A leucine on a long loop is the landmark of this site, with side chains from several parts of the starting binder gathered around it. The loop belongs to a streptococcal protein of the metallo-beta-lactamase superfamily, and the binder is a 94-residue minibinder. All the structures and outcomes here are computed by a structure prediction model, so real binding may differ.

The target sequence is: MKIITVTNAIASENTYILSNNEAILVIDPGSNGDKICQEIKKLAKPVAAILLTHTHYDHIFSLEKVKQSFNQPPVYVSGKEASWLFTPKDNLSGLLRHADIPDIICKPAEQLFEFEKDYHLAGFTFSVVETPGHSIGGLSFIFNKG

The starting binder is: SVLALLANRIAELMYLLEISFKDGGPASDKDVEKVLKKFLKKYGKEIKKEVKKIEKSEPDEILSKVGYLAKRIVHKMIKFFEKNGFKVIIDEDR

Co-folded model of the target and the binder:
């Protein structure tokens, strides 16, 4: 499993692009959508899913761009934060202090994470753990180590 | 309409503002309305131009662009109130 990290300018948020022999997972597509899409294209593999640890504006900034560019992969999100994807007040893009960005309004996610479950997606195996702190629905992914 | 969406979004954002005189004391609704009328007289033409640009957008981009424009207009309003002897506090949790 190969991991590419894109550190984005807004909030220094990290996007992770995971690659195996057959597919790609994208975690938290942040503000540098051009770079994110460029790195995905270099791998020449389909995007199997987009996984969200958190749904504040800086983690979902390029969500729709990645979906449009790579054949509408399913998006997985915490049920606790699912409505934030299309609610600028909740994803914080709609706050007055963030007047330098658009209101971010994404389509609903296709999948809600279940906790204490092993996921098997396109040859990736991982579990999802709740890690509260930054937000009520903050998540971490634990991938199998080889 | 785009103009109606913009007006609604601005109203939502303005609800978060606490407006008072710089020397203290609450501003009346009439005091606030007077300054808003001056603001619209000064910036109304520019705002209409921005609305027309948004009207040319894809339907699924309109709300995002309206939100962007609304936030920038409200910040311009805040600066305008401050220049006219008011103090503005933003309460994002209201």
């Amino acid at each position: 499993m190969k991991i590419i990290t894109v550190t984005n300018a807004i909030a220094s948020e990290n996007t992770y692009i995971l690659s195996n022999n057959e597919a790609i997972l994208v975690i938290d597509p942040g503000s540098n959508g051009d770079k994110i899409c460029q790195e995905i294209k270099k791998l020449a593999k389909p995007v199997a899913a987009i996984l969200l640890t958190h749904t504040h504006y800086d983690h979902i900034f390029s969500l729709e761009k990645v979906k449009q560019s790579f054949n509408q992969p399913p998006v997985y999100v915490s049920g606790k934060e699912a409505s934030w994807l299309f609610t600028p007040k909740d994803n914080l893009s709609g706050l007055l202090r963030h007047a330098d960005i658009p209101d971010i309004i994404c389509k609903p996610a296709e999948q809600l994470f279940e906790f204490e479950k092993d996921y098997h997606l396109a040859g990736f195996t991982f579990s999802v753990v709740e890690t509260p702190g930054h937000s009520i629905g903050g998540l971490s992914f634990i991938f199998n180590k080889g | 309409s785009v103009l109606a969406l913009l007006a609604n979004r601005i109203a939502e954002l303005m609800y978060l503002l606490e407006i008072s005189f710089k020397d203290g004391g609450p501003a009346s609704d009439k005091d606030v309305e007077k300054v808003l009328k001056k603001f619209l007289k000064k910036y109304g033409k520019e705002i209409k131009k921005e609305v027309k640009k948004i009207e040319k957008s894809e339907p699924d981009e309109i709300l995002s662009k309206v939100g962007y424009l609304a936030k920038r207009i409200v910040h311009k309003m805040i600066k305008f109130f401050e220049k006219n002897g008011f103090k503005v506090i933003i309460d994002e949790d209201r």

That leucine is target L96, and the binder meets it with L13 from helix 1, V74 and H75 from helix 3, I90 from strand 2 and E92 from a loop. Helix 3 also follows the target loop onward, placing K71 among its backbone groups, Y68 against D100, I101 and P102, and L63 against I105. Binder R9 and K71 both form salt bridges with target D103.

We begin with G67->F in helix 3, where the glycine only grazes target D103. For predicted binding, the mutation is beneficial, and this design becomes the current lead. The new ring rests on target P88 and D103, binder D60 gains packing and a salt bridge with target K107, and binder S64 meets target I105. In exchange, R9 loses its bonds to target G94 and D103, and Y68 leaves target D100. The phenylalanine probably fills space that glycine left empty, with proline offering a good nonpolar partner for an aromatic face.

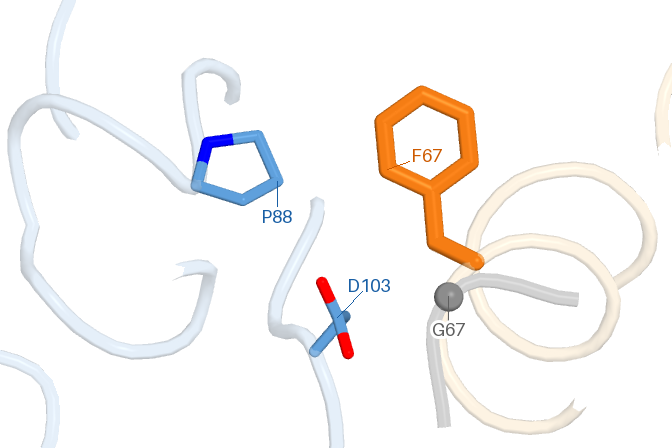
G67->F beside target P88 and D103, with the old residue in gray, the new side chain in orange and the target's residues in blue. Here and below, any dashes link polar atoms that lie close in one sampled model; only those that persist from model to model count as bonds in the text.

The next step combines L17->W, V74->Q and E92->D. Binder L17 lies at the fringe of target L96 and V74 sits against it, while E92 contacts target L95 and L96 and hydrogen-bonds to the backbone of L96 and R97. It would seem that these mutations leave predicted affinity far lower. The model cannot place the variant with confidence, so there are no new contacts to read. Tryptophan may crowd the leucine's surroundings, or the shorter aspartate may fall short of the backbone, but the effects cannot be separated.

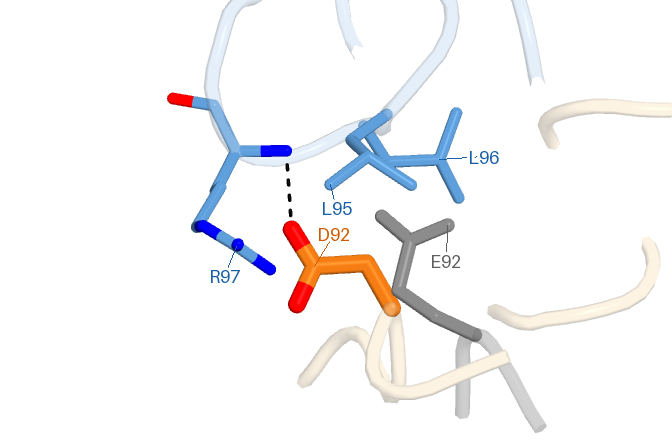
E92->D, shown with target L95, L96 and R97.

Then come L63->F, I90->S and E92->A. Binder L63 leans on target I105, I90 on target L96, and E92 holds the loop from L95 to R97. The binder bearing these mutations underperforms the current lead by a wide margin in the prediction, and no reliable pose emerges. Serine offers little nonpolar surface and alanine has no side-chain hydrogen bonds, so support around L96 plausibly weakens, though the larger ring at 63 could also contribute.

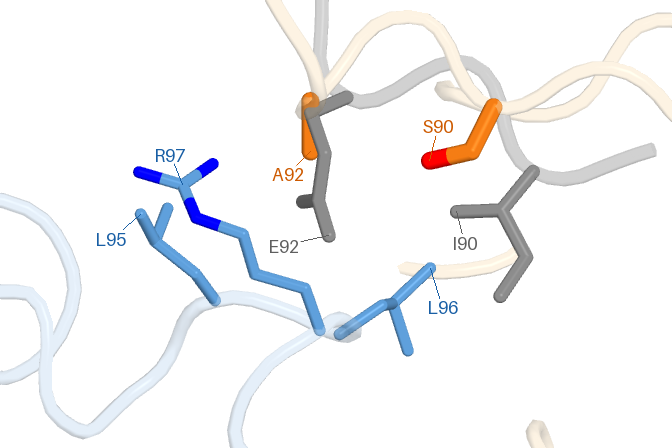
E92->A and I90->S, shown with target L95, L96 and R97.

H75->Y alters a helix 3 histidine that hydrogen-bonds to the backbone of target L96 and, in the current lead, lies against both L96 and A99. If it is introduced, the computed verdict for binding is impairment. Tyrosine keeps the A99 contact but loses both interactions with L96. Binder K71 picks up A99, and D60 no longer packs against target K107. The likely explanation is geometric: a histidine ring nitrogen can reach that backbone, whereas tyrosine carries its polar group much farther out.

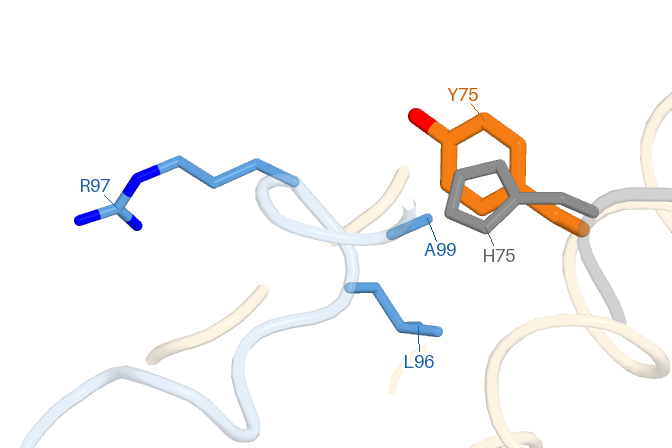
H75->Y, shown with target L96, R97 and A99.

One turn back along the helix is K71->L. This lysine hydrogen-bonds to the backbone of target S93, H98 and I101, lies along L96 and H98, and pairs with D103. For modelled binding, the mutation is severely harmful, and the binder no longer settles into a trustworthy pose. A lysine's ammonium group can donate to several backbone carbonyls while balancing a nearby carboxylate. Leucine can do neither, and presumably leaves those oxygens without a partner.

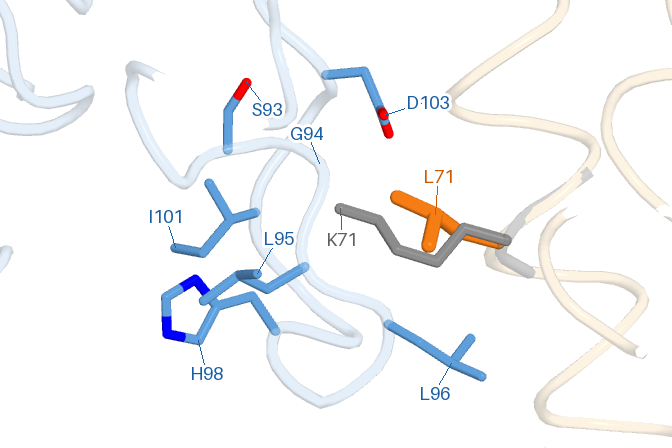
K71->L laid onto the earlier design's pose, with target S93, H98, I101 and D103 among the residues drawn.

V74->N puts a small polar side chain in place of a valine that touches target L96. It would seem to leave predicted affinity about where it was, and the current lead stays. Asparagine makes only glancing contact with L96, but binder L17 now meets the leucine, while D60 loses its packing with target K107. Position 74 appears to be a forgiving part of the L96 surroundings, perhaps because a neighbor can cover for it.

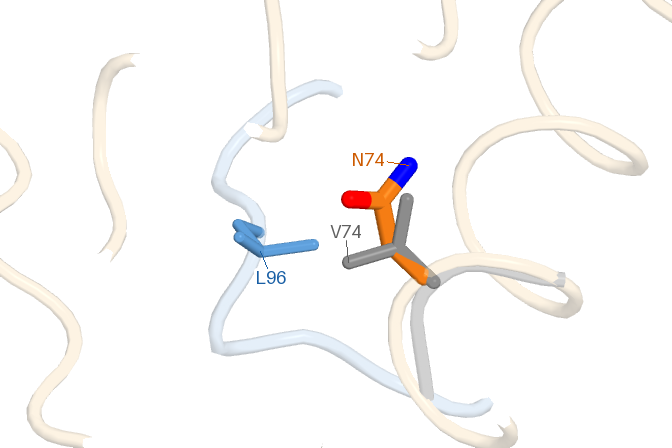
V74->N, shown with target L96.

Over in helix 1, L16->T changes another residue that rests on target L96 in the current lead. The binder bearing it is predicted to fall far behind. Threonine scarcely reaches L96. Binder R9 regains its hydrogen bond to the backbone of target G94, K71 touches target A99, and E92 forms a salt bridge with target R97, yet these gains do not compensate. I would infer that the fit of leucine against leucine matters here, although a beta-branched threonine may also sit less comfortably in the helix.

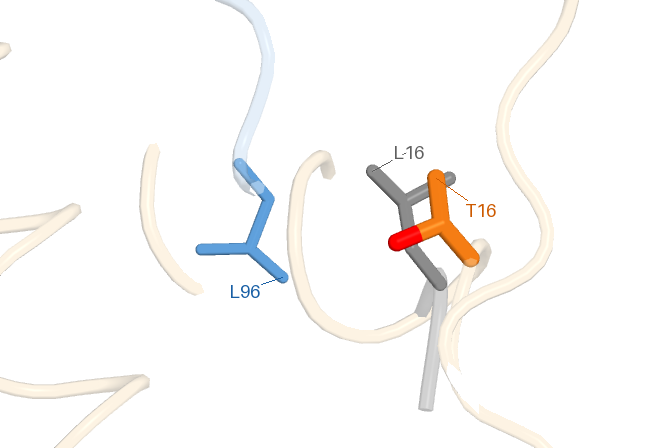
L16->T, shown with target L96.

V66->T concerns a helix 3 valine with no persistent target contact. With this mutation, the computed verdict is essentially no change, and it is not carried forward. The threonine, similar in shape to valine, also stays clear of the target. Binder R9 bonds to the backbone of target G94 and D60 loses its packing with target K107, shifts that apparently count for little overall.

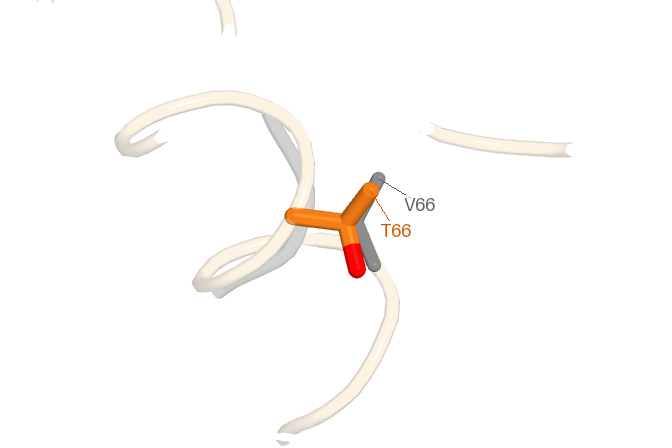
V66->T, with no target residue close enough to be drawn.

The following step brings together S57->A, S64->A and F81->L. Neither S57, in a loop, nor F81, in helix 3, is in steady contact with the target, whereas S64 hydrogen-bonds to the backbone of target D103 and touches I105. For predicted binding, the combination is beneficial, and all three mutations enter the current lead. A64 gives up the hydrogen bond but keeps I105, binder Y68 gains a backbone hydrogen bond with target D103, and A57 and L81 remain off the interface. Alanine suits both a helix and a nonpolar neighbor, but the distant mutations could equally act through the binder's fold, so none can take the credit alone.

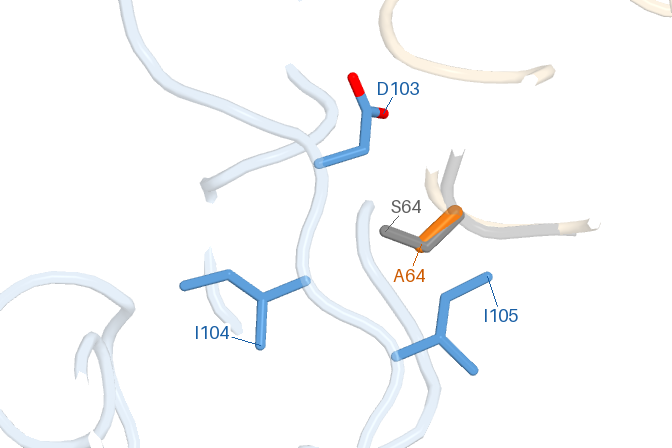
S64->A, shown with target D103, I104 and I105.

F67->Y adds a hydroxyl to the ring that lies on target P88 and D103. It would seem that expected affinity stays much where it was, and the current lead keeps phenylalanine. Tyrosine makes the same contacts, which suggests that the aromatic ring does the work and the hydroxyl is simply tolerated.

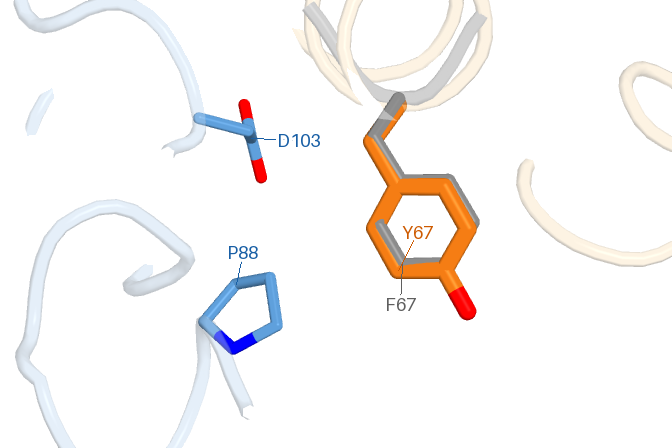
F67->Y, shown with target P88 and D103.

In helix 2, D29->E lengthens an acidic side chain that has no lasting contact with the target. The binder bearing it performs like the current lead in the prediction, and the mutation is set aside. Glutamate finds no target partner either, as one might expect when the charge is preserved at a position outside the interface.

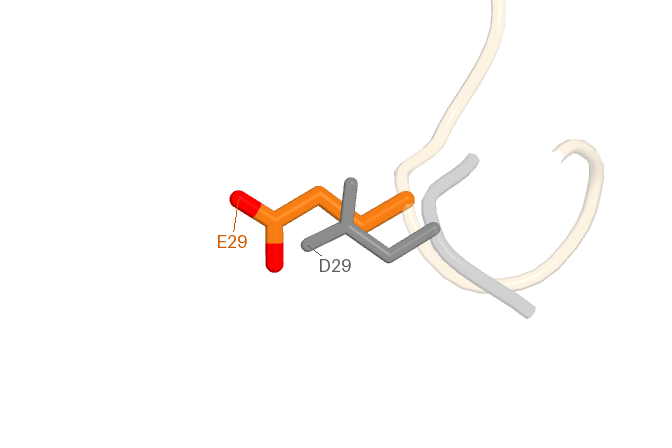
D29->E, with no target residue near enough to be drawn.

Next are L13->I, F67->H and E92->I. Binder L13 contacts target L96, and F67 covers target P88 and D103. E92 grips the backbone of target L96 and R97, touches L95 and L96, and in the current lead also forms a salt bridge with R97. If these mutations are introduced, the computed verdict is major impairment, with no dependable pose to inspect. Isoleucine cannot reproduce the glutamate's polar bonds, which makes it a reasonable suspect, but altered branching at 13 and a smaller, more polar ring at 67 may matter too.

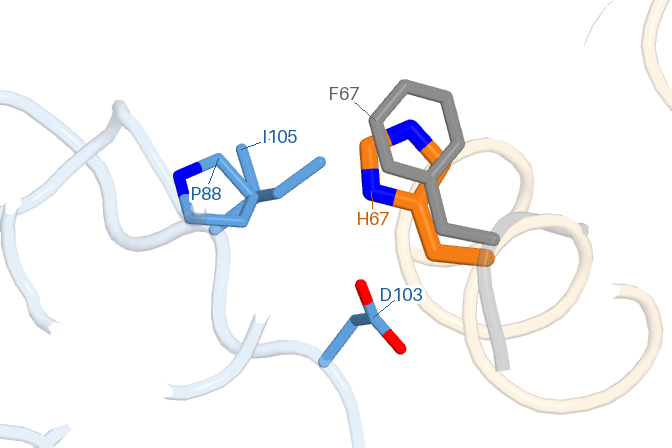
F67->H laid onto the earlier design's pose, with target P88, D103 and I105.

L63->I, Y68->L and K71->M all fall on helix 3. L63 meets target I105, Y68 lies on target I101 and P102 with a backbone hydrogen bond to D103, and K71 ties together the backbone of target S93, H98 and I101 and the charge of D103. For modelled binding, the set is very harmful, and the placement of the binder becomes uncertain. Methionine approximates lysine's length without its charge or hydrogen-bond donors. That echoes K71->L, though losing the ring at 68 or reshaping 63 may add to the cost.

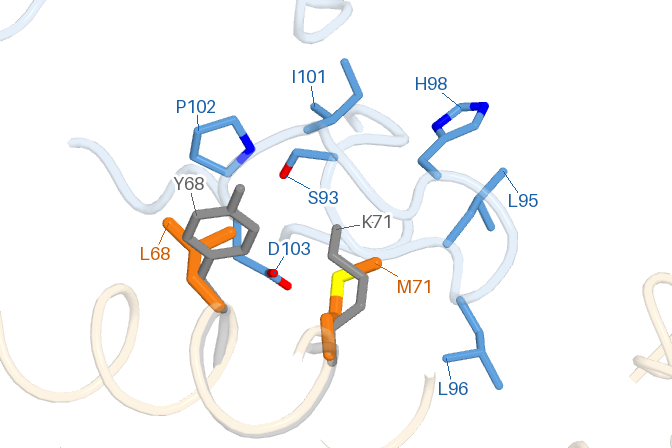
K71->M and Y68->L laid onto the earlier design's pose, with target S93, H98, I101, P102 and D103 among the residues drawn.

Another step pairs R9->K and L16->F with K71->R. By now binder R9 only brushes target G94 and D103, L16 sits against target L96, and K71 has its network of backbone bonds and its salt bridge. It would seem that these mutations leave predicted affinity much lower. R71 preserves the bonds to target S93, H98, I101 and D103 and still touches L96, trading packing with H98 for G94. K9 has no steady contact, and F16 hardly meets L96. As with L16->T, a weakened contact at 16 accompanies a large drop, hinting that shape matters more than bulk, but arginine is not cleared merely because its bonds survive.

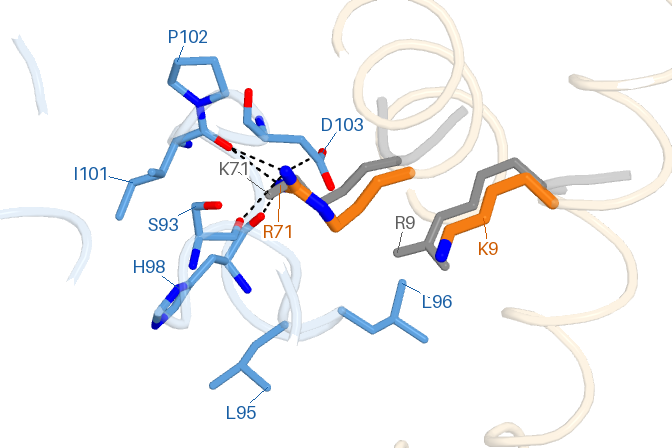
K71->R and R9->K, with target S93, H98, I101 and D103 among the residues drawn.

Now consider A64->K, F67->Y and K71->E. Binder A64 touches target I105, F67 rests on target P88 and D103, and K71 binds the loop backbone and D103. The binder bearing these mutations is predicted to do far worse than the current lead, and the model finds no convincing pose. Tyrosine at 67 was neutral alone, so suspicion falls on the other two. Glutamate at 71 would bring negative charge toward carbonyl oxygens and an aspartate, while lysine at 64 may be too large beside I105.

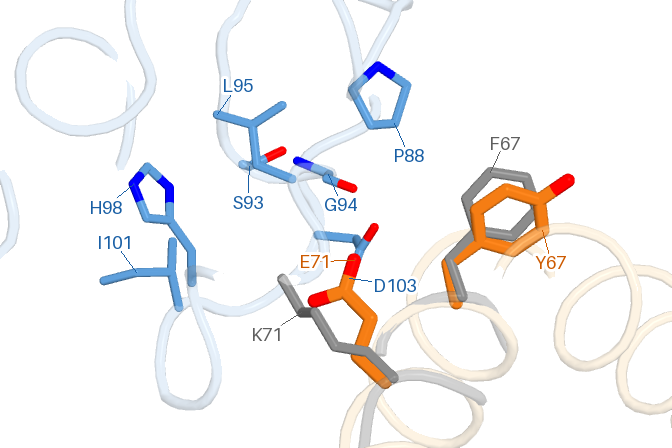
K71->E and F67->Y laid onto the earlier design's pose, with target P88, S93, H98, I101 and D103 among the residues drawn.

With L63->I, F67->M and E92->S, the residues replaced are the binder's contacts with target I105, with P88 and D103, and with the stretch from L95 to R97, respectively. The computed verdict for binding is impairment. I63 and M67 keep their predecessors' partners, but S92 merely skims R97, losing the packing, backbone hydrogen bonds and salt bridge. The contacts point toward serine being too short for this job, although a poorer fit at 63 or 67 cannot be excluded.

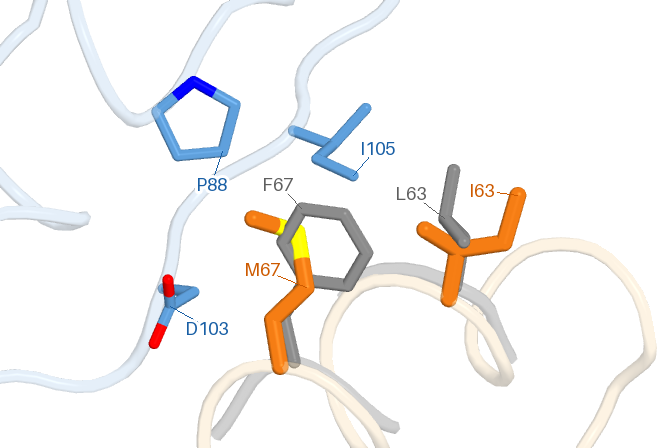
F67->M and L63->I, shown with target P88, D103 and I105.

The best design overall is therefore the one carrying G67->F together with S57->A, S64->A and F81->L. Its predicted binding is far better than that of the starting binder, and its interface is modelled with confidence.

Its sequence is: SVLALLANRIAELMYLLEISFKDGGPASDKDVEKVLKKFLKKYGKEIKKEVKKIEKAEPDEILAKVFYLAKRIVHKMIKFLEKNGFKVIIDEDR

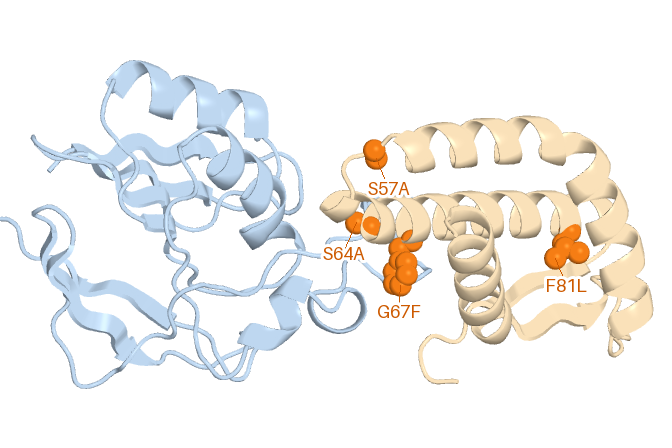
The whole final complex, with the target in pale blue, the binder in pale orange and the side chains that differ from the start as orange spheres.

What the predictions favor is a binder that surrounds target L96 with well-fitting nonpolar side chains while satisfying the backbone of its loop. Binder L13, L16, V74 and I90 supply that surface, with leucine preferred at 16 and some freedom at 74. Lysine at 71 serves the backbone of target S93, H98 and I101 and the charge of D103, and histidine at 75 reaches the backbone of L96. Glutamate at 92 binds the backbone of L96 and R97 and pairs with the arginine. Every design that replaces it fares worse, though always alongside other mutations.

Farther along the site, the predictions favor phenylalanine or tyrosine at binder position 67, against target P88 and D103. The best design also has Y68 over target I101 and P102, L63 and A64 against I105, and D60 paired with K107, although none of these is tested alone. Conservative swaps at 29 and 66, off the interface, offer no expected gain. The things to avoid are a nonpolar or acidic residue at 71, threonine at 16, tyrosine at 75, an empty space at 67 and, more tentatively, a shorter or uncharged side chain at 92.